# Minibinder variants against a Photobacterium PepSY domain-containing protein

The starting design is an 88-residue minibinder that lays its fourth strand alongside a strand of the target, a PepSY domain-containing protein from Photobacterium, and rests its helix on the neighbouring surface. All structures and binding effects described here are computed predictions, not laboratory measurements.

Target sequence: MADPVEPPHPDMLTVPEAMRLLQSQGYHDFRKIKVERDENEIEVEARDKDGKMIELEIDLYTGKVLDVEL

Starting design: GIVYKREYRFERIIHGIKGTINITEILDSKERALNLHFKANYKDGSFEYIVKLAVKSFDKKEIDKMFNEYFNDFMFNLEPSLDFLLSQ

Binder residues S46, E48 and I50 pair through backbone hydrogen bonds with target R31, I33, V35 and R37. The binder's F47, F84 and L85 cover a mostly hydrophobic patch that includes target V15, M19, F30 and I33, while its Y49, V51, Y70 and D73 surround target R37. Below, residues belong to the binder unless labelled as the target's. Each mutant is made from and compared with the parent, the best design up to that point.

1. V3L+Y70E. V3, on the first strand, has no lasting contact with the target, and Y70, on the helix, lies against target R37. The mutant's predicted affinity increases, and it becomes the parent. E70 forms a salt bridge with target R37, and F84 gains contact with target P16, while L3 stays out of the interface. Charge pairing is the likely cause, although neither change is tested alone.

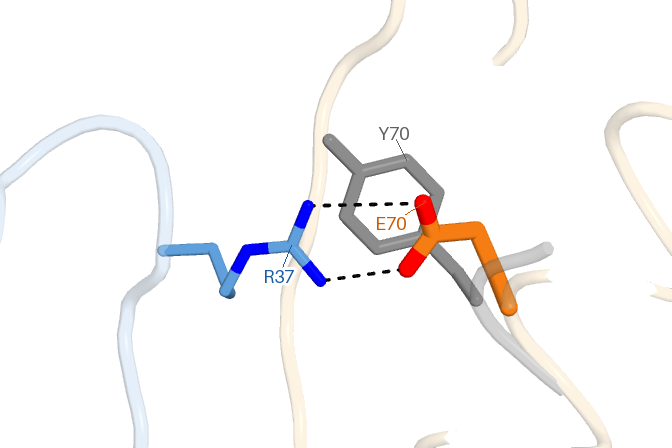
Y70E beside target R37, with the old side chain in gray, the new one in orange and the target in blue. These views use one predicted model apiece and draw its polar contacts as dashes; some don't hold up in repeat predictions, and the text doesn't count them.

2. E48S. E48 pairs its backbone with target I33 and V35 and leans on target K34. With this change, the binder is predicted to bind as before, so the parent stays. Serine keeps the backbone bonds but loses target K34, and some packing on target V15 and P16 goes too. The backbone probably does most of the work at this position.

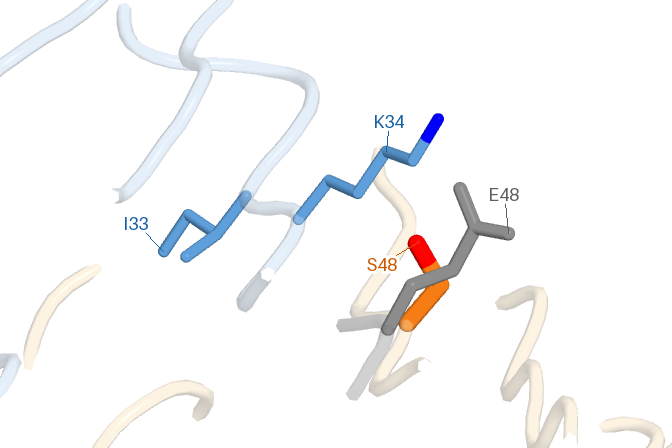
E48S with target I33 and K34.

3. D44G+I50V. D44, in a loop, grazes target R31; I50 pairs with target V35 and R37 and rests on target K34. The modelled interaction is essentially unaffected, and neither change is kept. G44 brushes target F30 and R31, while the shorter V50 keeps the pairing and gives up target K34. Packing against that lysine again appears dispensable.

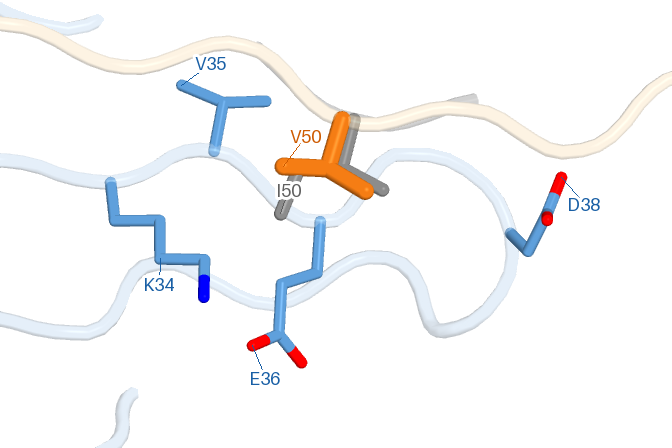
I50V with target K34, V35, E36 and D38.

4. P80G. In the parent, P80 sits in the helix in light contact with target P16. When glycine goes in, predicted affinity rises sharply, and this mutant becomes the parent. G80 hardly touches the target either, but N77 now packs against target V15 and hydrogen-bonds to its backbone, while S81, F84 and L85 shed some packing. Removing a rigid ring that cannot donate a helical hydrogen bond may let the helix settle into a better position.

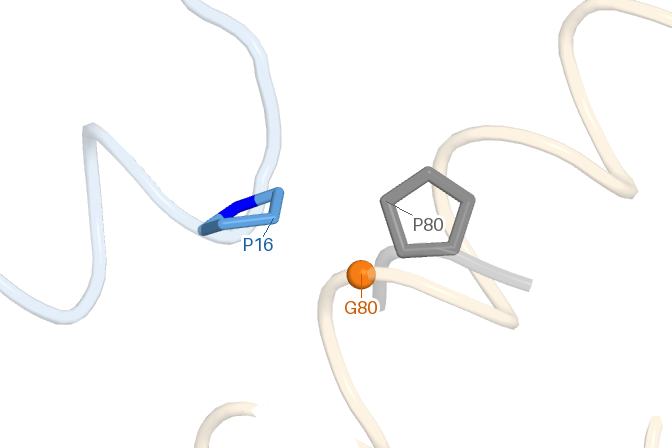
P80G with target P16.

5. E48A. E48 still pairs with target I33 and V35 and contacts target K34. Predicted affinity is similar to that of the parent, which is retained. Alanine preserves all these contacts. Together with E48S, this suggests that the acidic group adds little despite the nearby lysine.

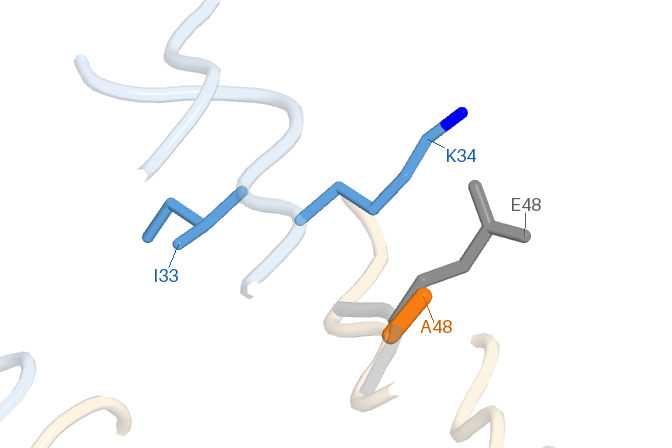
E48A with target I33 and K34.

6. E70W. E70 holds the salt bridge to target R37. The mutant's predicted affinity decreases greatly, and E70 stays. Tryptophan spreads over target V5, P7 and R37, but the salt bridge is gone, as is a hydrogen bond that the parent's Y49 makes to target R37. With both tyrosine and tryptophan faring worse than glutamate, this site seems to favor a complementary charge over aromatic surface.

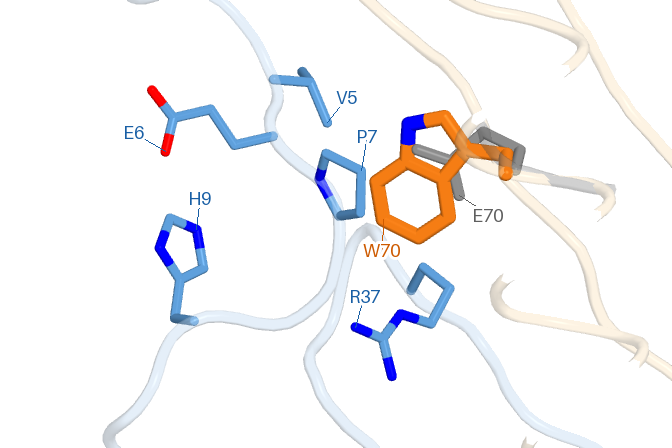
E70W with target V5, E6, P7, H9 and R37.

7. N77G. N77, on the helix, packs against target V15 and bonds to its backbone. With this change, the binder is predicted to bind far more loosely, and the mutant is set aside. G77 only skims target M19, and the binder adopts a different pose. The asparagine probably fixes the helix against the target, though glycine may also weaken the helix itself here.

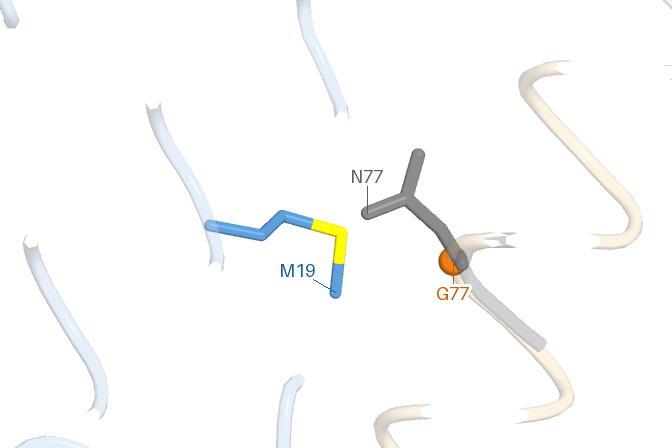
N77G near target M19, with the old binder laid onto the mutant's pose.

8. S46Y. S46, at one end of the paired strand, makes backbone bonds with target R31 and I33. The modelled interaction suffers, so serine is kept. Tyrosine retains the pairing and adds packing on target K32, but Y49 loses both its hydrogen bond and its packing with target R37. A bulky ring at this end may shift the strand enough to disturb contacts farther along.

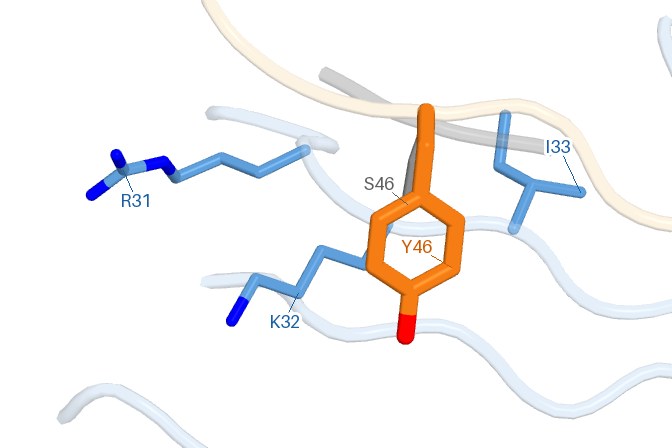
S46Y with target R31, K32 and I33.

9. K52R+S57K. K52, on the fourth strand, just reaches target D38, and the loop residue S57 has no stable contact. When both changes go in, predicted affinity holds, and the parent stays. R52 contacts target M1 and P4 and bonds to the backbone of target A2 and V5. A54 also pairs with target V5, L85 meets target M19, and K57 remains free. The target's N-terminal stretch may be flexible enough that holding it brings little net gain.

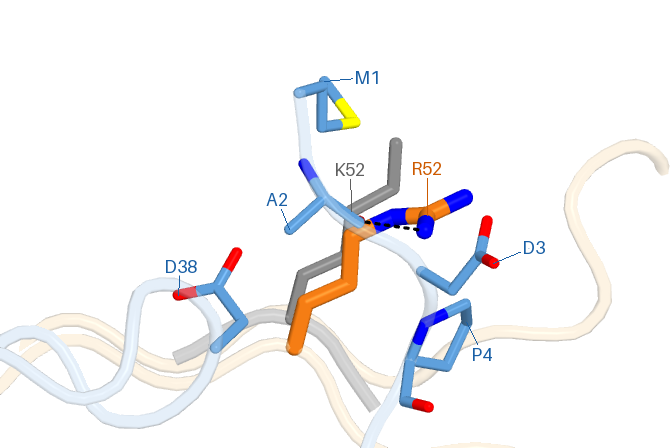
K52R with target M1, A2, D3, P4 and D38.

10. S46N+K52I. S46 pairs with target R31 and I33, and K52 lightly touches target D38. Predicted affinity is much lower than the parent's, and both changes are dropped. N46 keeps the pairing, I52 packs against target P4 and pairs with target V5, and E70 gains contact with target P8. These contacts do not explain the loss, which cannot be assigned to either change.

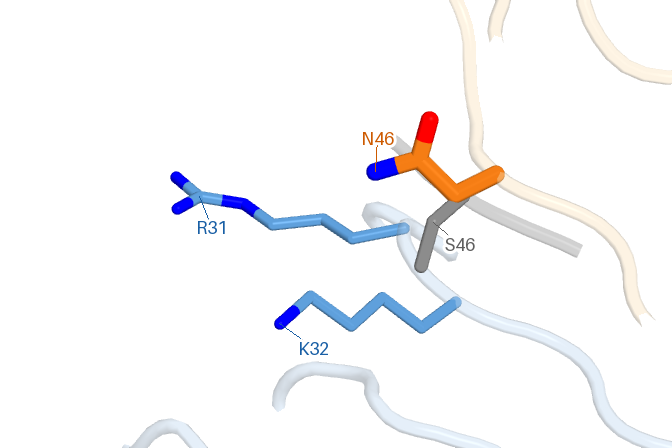
S46N with target R31 and K32.

11. D73K. D73, on the helix, makes only glancing contact with target H9, M12 and R37 in this parent. The mutant's predicted affinity is maintained, and D73 stays. Lysine lies against target P8 and brings its positive charge near target R37. The new packing may offset the repulsion, or charge may simply matter little here.

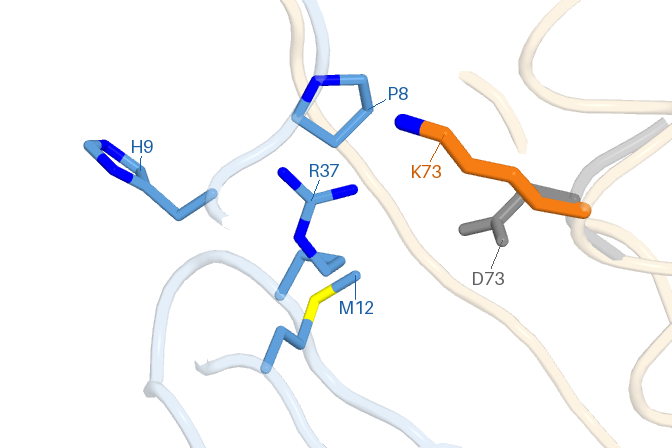
D73K with target P8, H9, M12 and R37.

12. F84L. F84, late in the helix, covers target M19, R20, Q23 and F30. With leucine in place, the binder is expected to bind as before, and the parent is unchanged. L84 touches target P16, M19 and R20, while S81 and L85 gain contact with target M19. A smaller hydrophobic residue seems sufficient when its neighbours share the packing.

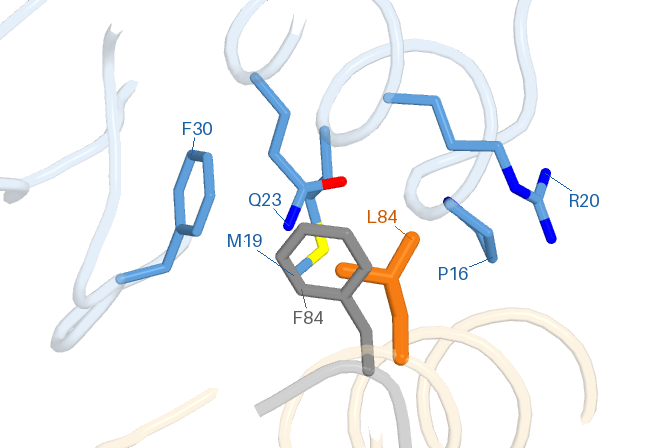
F84L with target P16, M19, R20, Q23 and F30.

13. S46F. S46 meets target R31 and I33 through its backbone. The predicted interaction weakens, and the change is not kept. Like tyrosine, phenylalanine keeps the pairing and rests on target K32, while Y49 loses its hold on target R37. The matching results point to the bulky ring, rather than tyrosine's hydroxyl, as the likely problem.

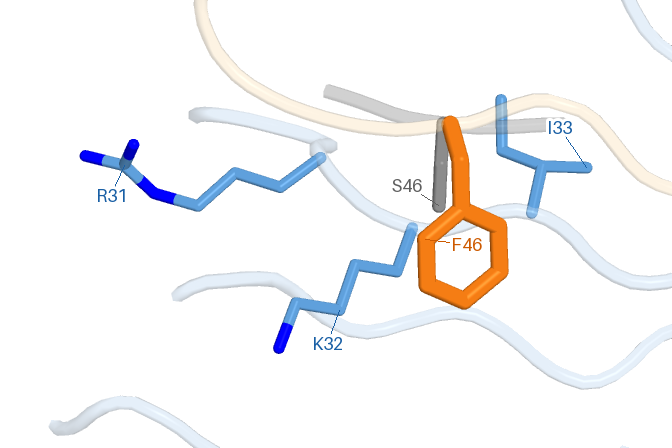
S46F with target R31, K32 and I33.

14. L53Y+G80L. L53, on the fourth strand, grazes target R37, and G80 grazes target P16. When the pair goes in, predicted affinity falls steeply, so the parent stays. Y53 and the residues after it engage target A2, D3 and P4, and L80 presses on target P16. However, N77 loses its contacts with target V15, and Y49 its hydrogen bond to target R37. Leucine plausibly pushes the helix away, although L53Y may contribute.

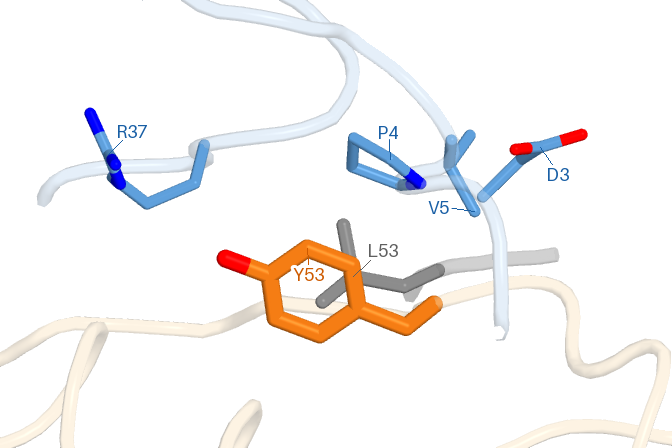
L53Y with target D3, P4, V5 and R37.

15. V51Q. V51, on the fourth strand, sits against target R37. Predicted affinity is lower than the parent's, and valine is retained. Glutamine still touches target R37, and L85 reaches target M19, but the hydrogen bond from Y49 to the arginine disappears. A compact, strand-favoring valine may support this cluster better than a longer polar side chain.

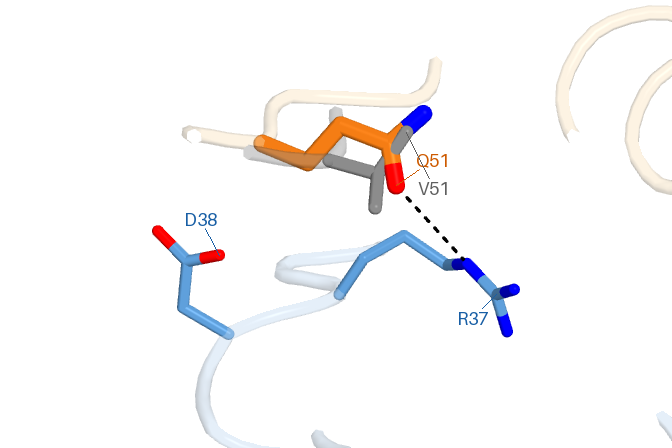
V51Q with target R37 and D38.

16. D73E+G80K. D73 lies at the fringe of target H9, M12 and R37, and G80 at the fringe of target P16. The mutant's predicted affinity decreases greatly, and neither change is carried forward. E73 packs against target P8 and K80 against target P16, while F84 loses target Q23. Since position 73 tolerates even a charge reversal, bulk at position 80 is the likelier cause, though it is not isolated here.

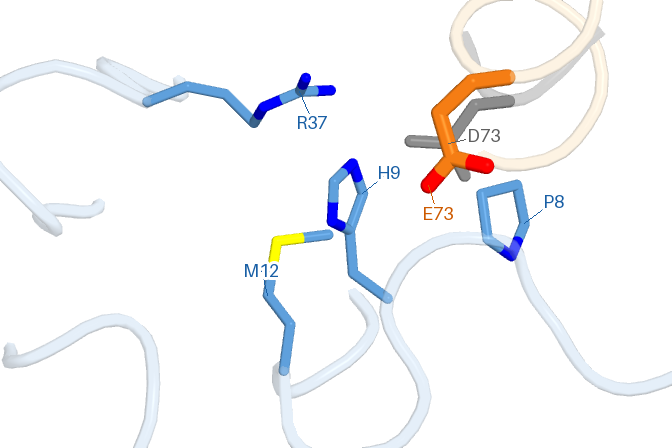
D73E with target P8, H9, M12 and R37.

17. S81L. S81, on the helix, faintly contacts target V15, P16 and M19. With this change, the binder is predicted to bind more tightly, and the mutant becomes the parent. Leucine packs against target V15 and I33, which F47 also touches. It probably fills hydrophobic space that the small, polar serine leaves open.

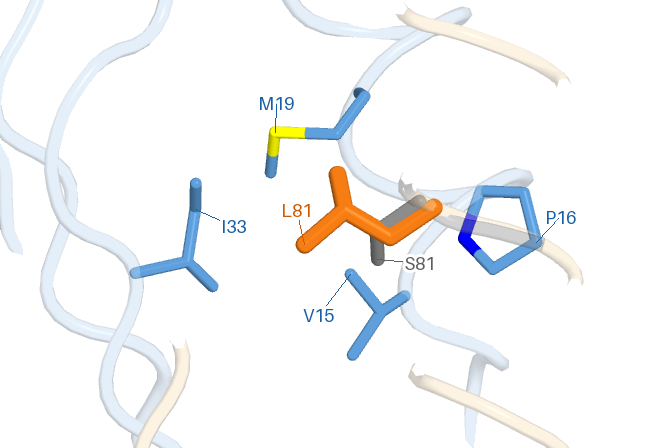
S81L with target V15, P16, M19 and I33.

18. K52R. In this parent, the backbone of K52 hydrogen-bonds to target D38. When arginine goes in, predicted affinity holds, and the parent stays. R52 keeps that bond and engages target M1, P4 and V5. L53 and A54 also meet target V5, and K56 forms a salt bridge with target E6, while D73 loses a hydrogen bond to target H9. As in mutant 9, extra contact with the target's N-terminus seems to add little.

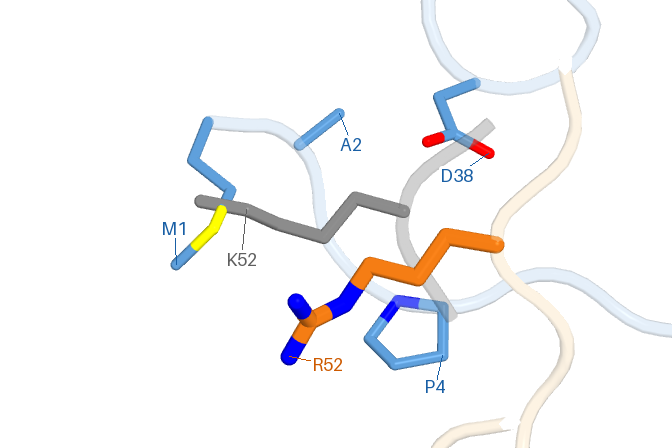
K52R with target M1, A2, P4 and D38.

The best design overall is mutant 17, which carries V3L+Y70E+P80G+S81L. It is predicted to bind far better than the starting design, and its interface is modelled with confidence.

Final design: GILYKREYRFERIIHGIKGTINITEILDSKERALNLHFKANYKDGSFEYIVKLAVKSFDKKEIDKMFNEEFNDFMFNLEGLLDFLLSQ

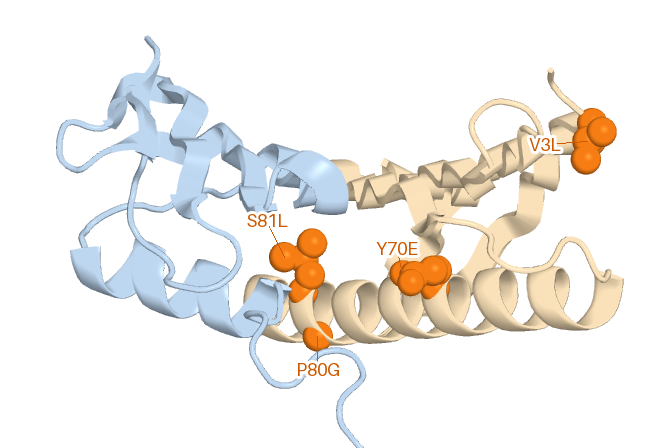
The final complex, with the target in pale blue, the binder in pale orange and the side chains that differ from the start as orange spheres.

The predictions favor a binder whose strand pairs with target R31 to R37 through the backbone at positions 46, 48 and 50. Smaller side chains are tolerated at 48 and 50, and serine does better than an aromatic ring at 46. Around target R37, they favor glutamate at 70, a compact valine at 51 and a hydrogen-bonding tyrosine at 49. Y49 is never changed itself, but every mutant noted as losing its hydrogen bond has lower predicted affinity.

On the helix, the favored set is asparagine at 77 to bond with the backbone of target V15, glycine at 80 opposite target P16, leucine at 81 to join F47 on target V15 and I33, and phenylalanine or leucine at 84 over target M19. The predictions argue against proline at 80, probably against other large residues there, and against aromatics at 70. Added contacts with the target's N-terminus bring no predicted gain in these mutants, so keeping the contacts at target V15 and R37 takes priority.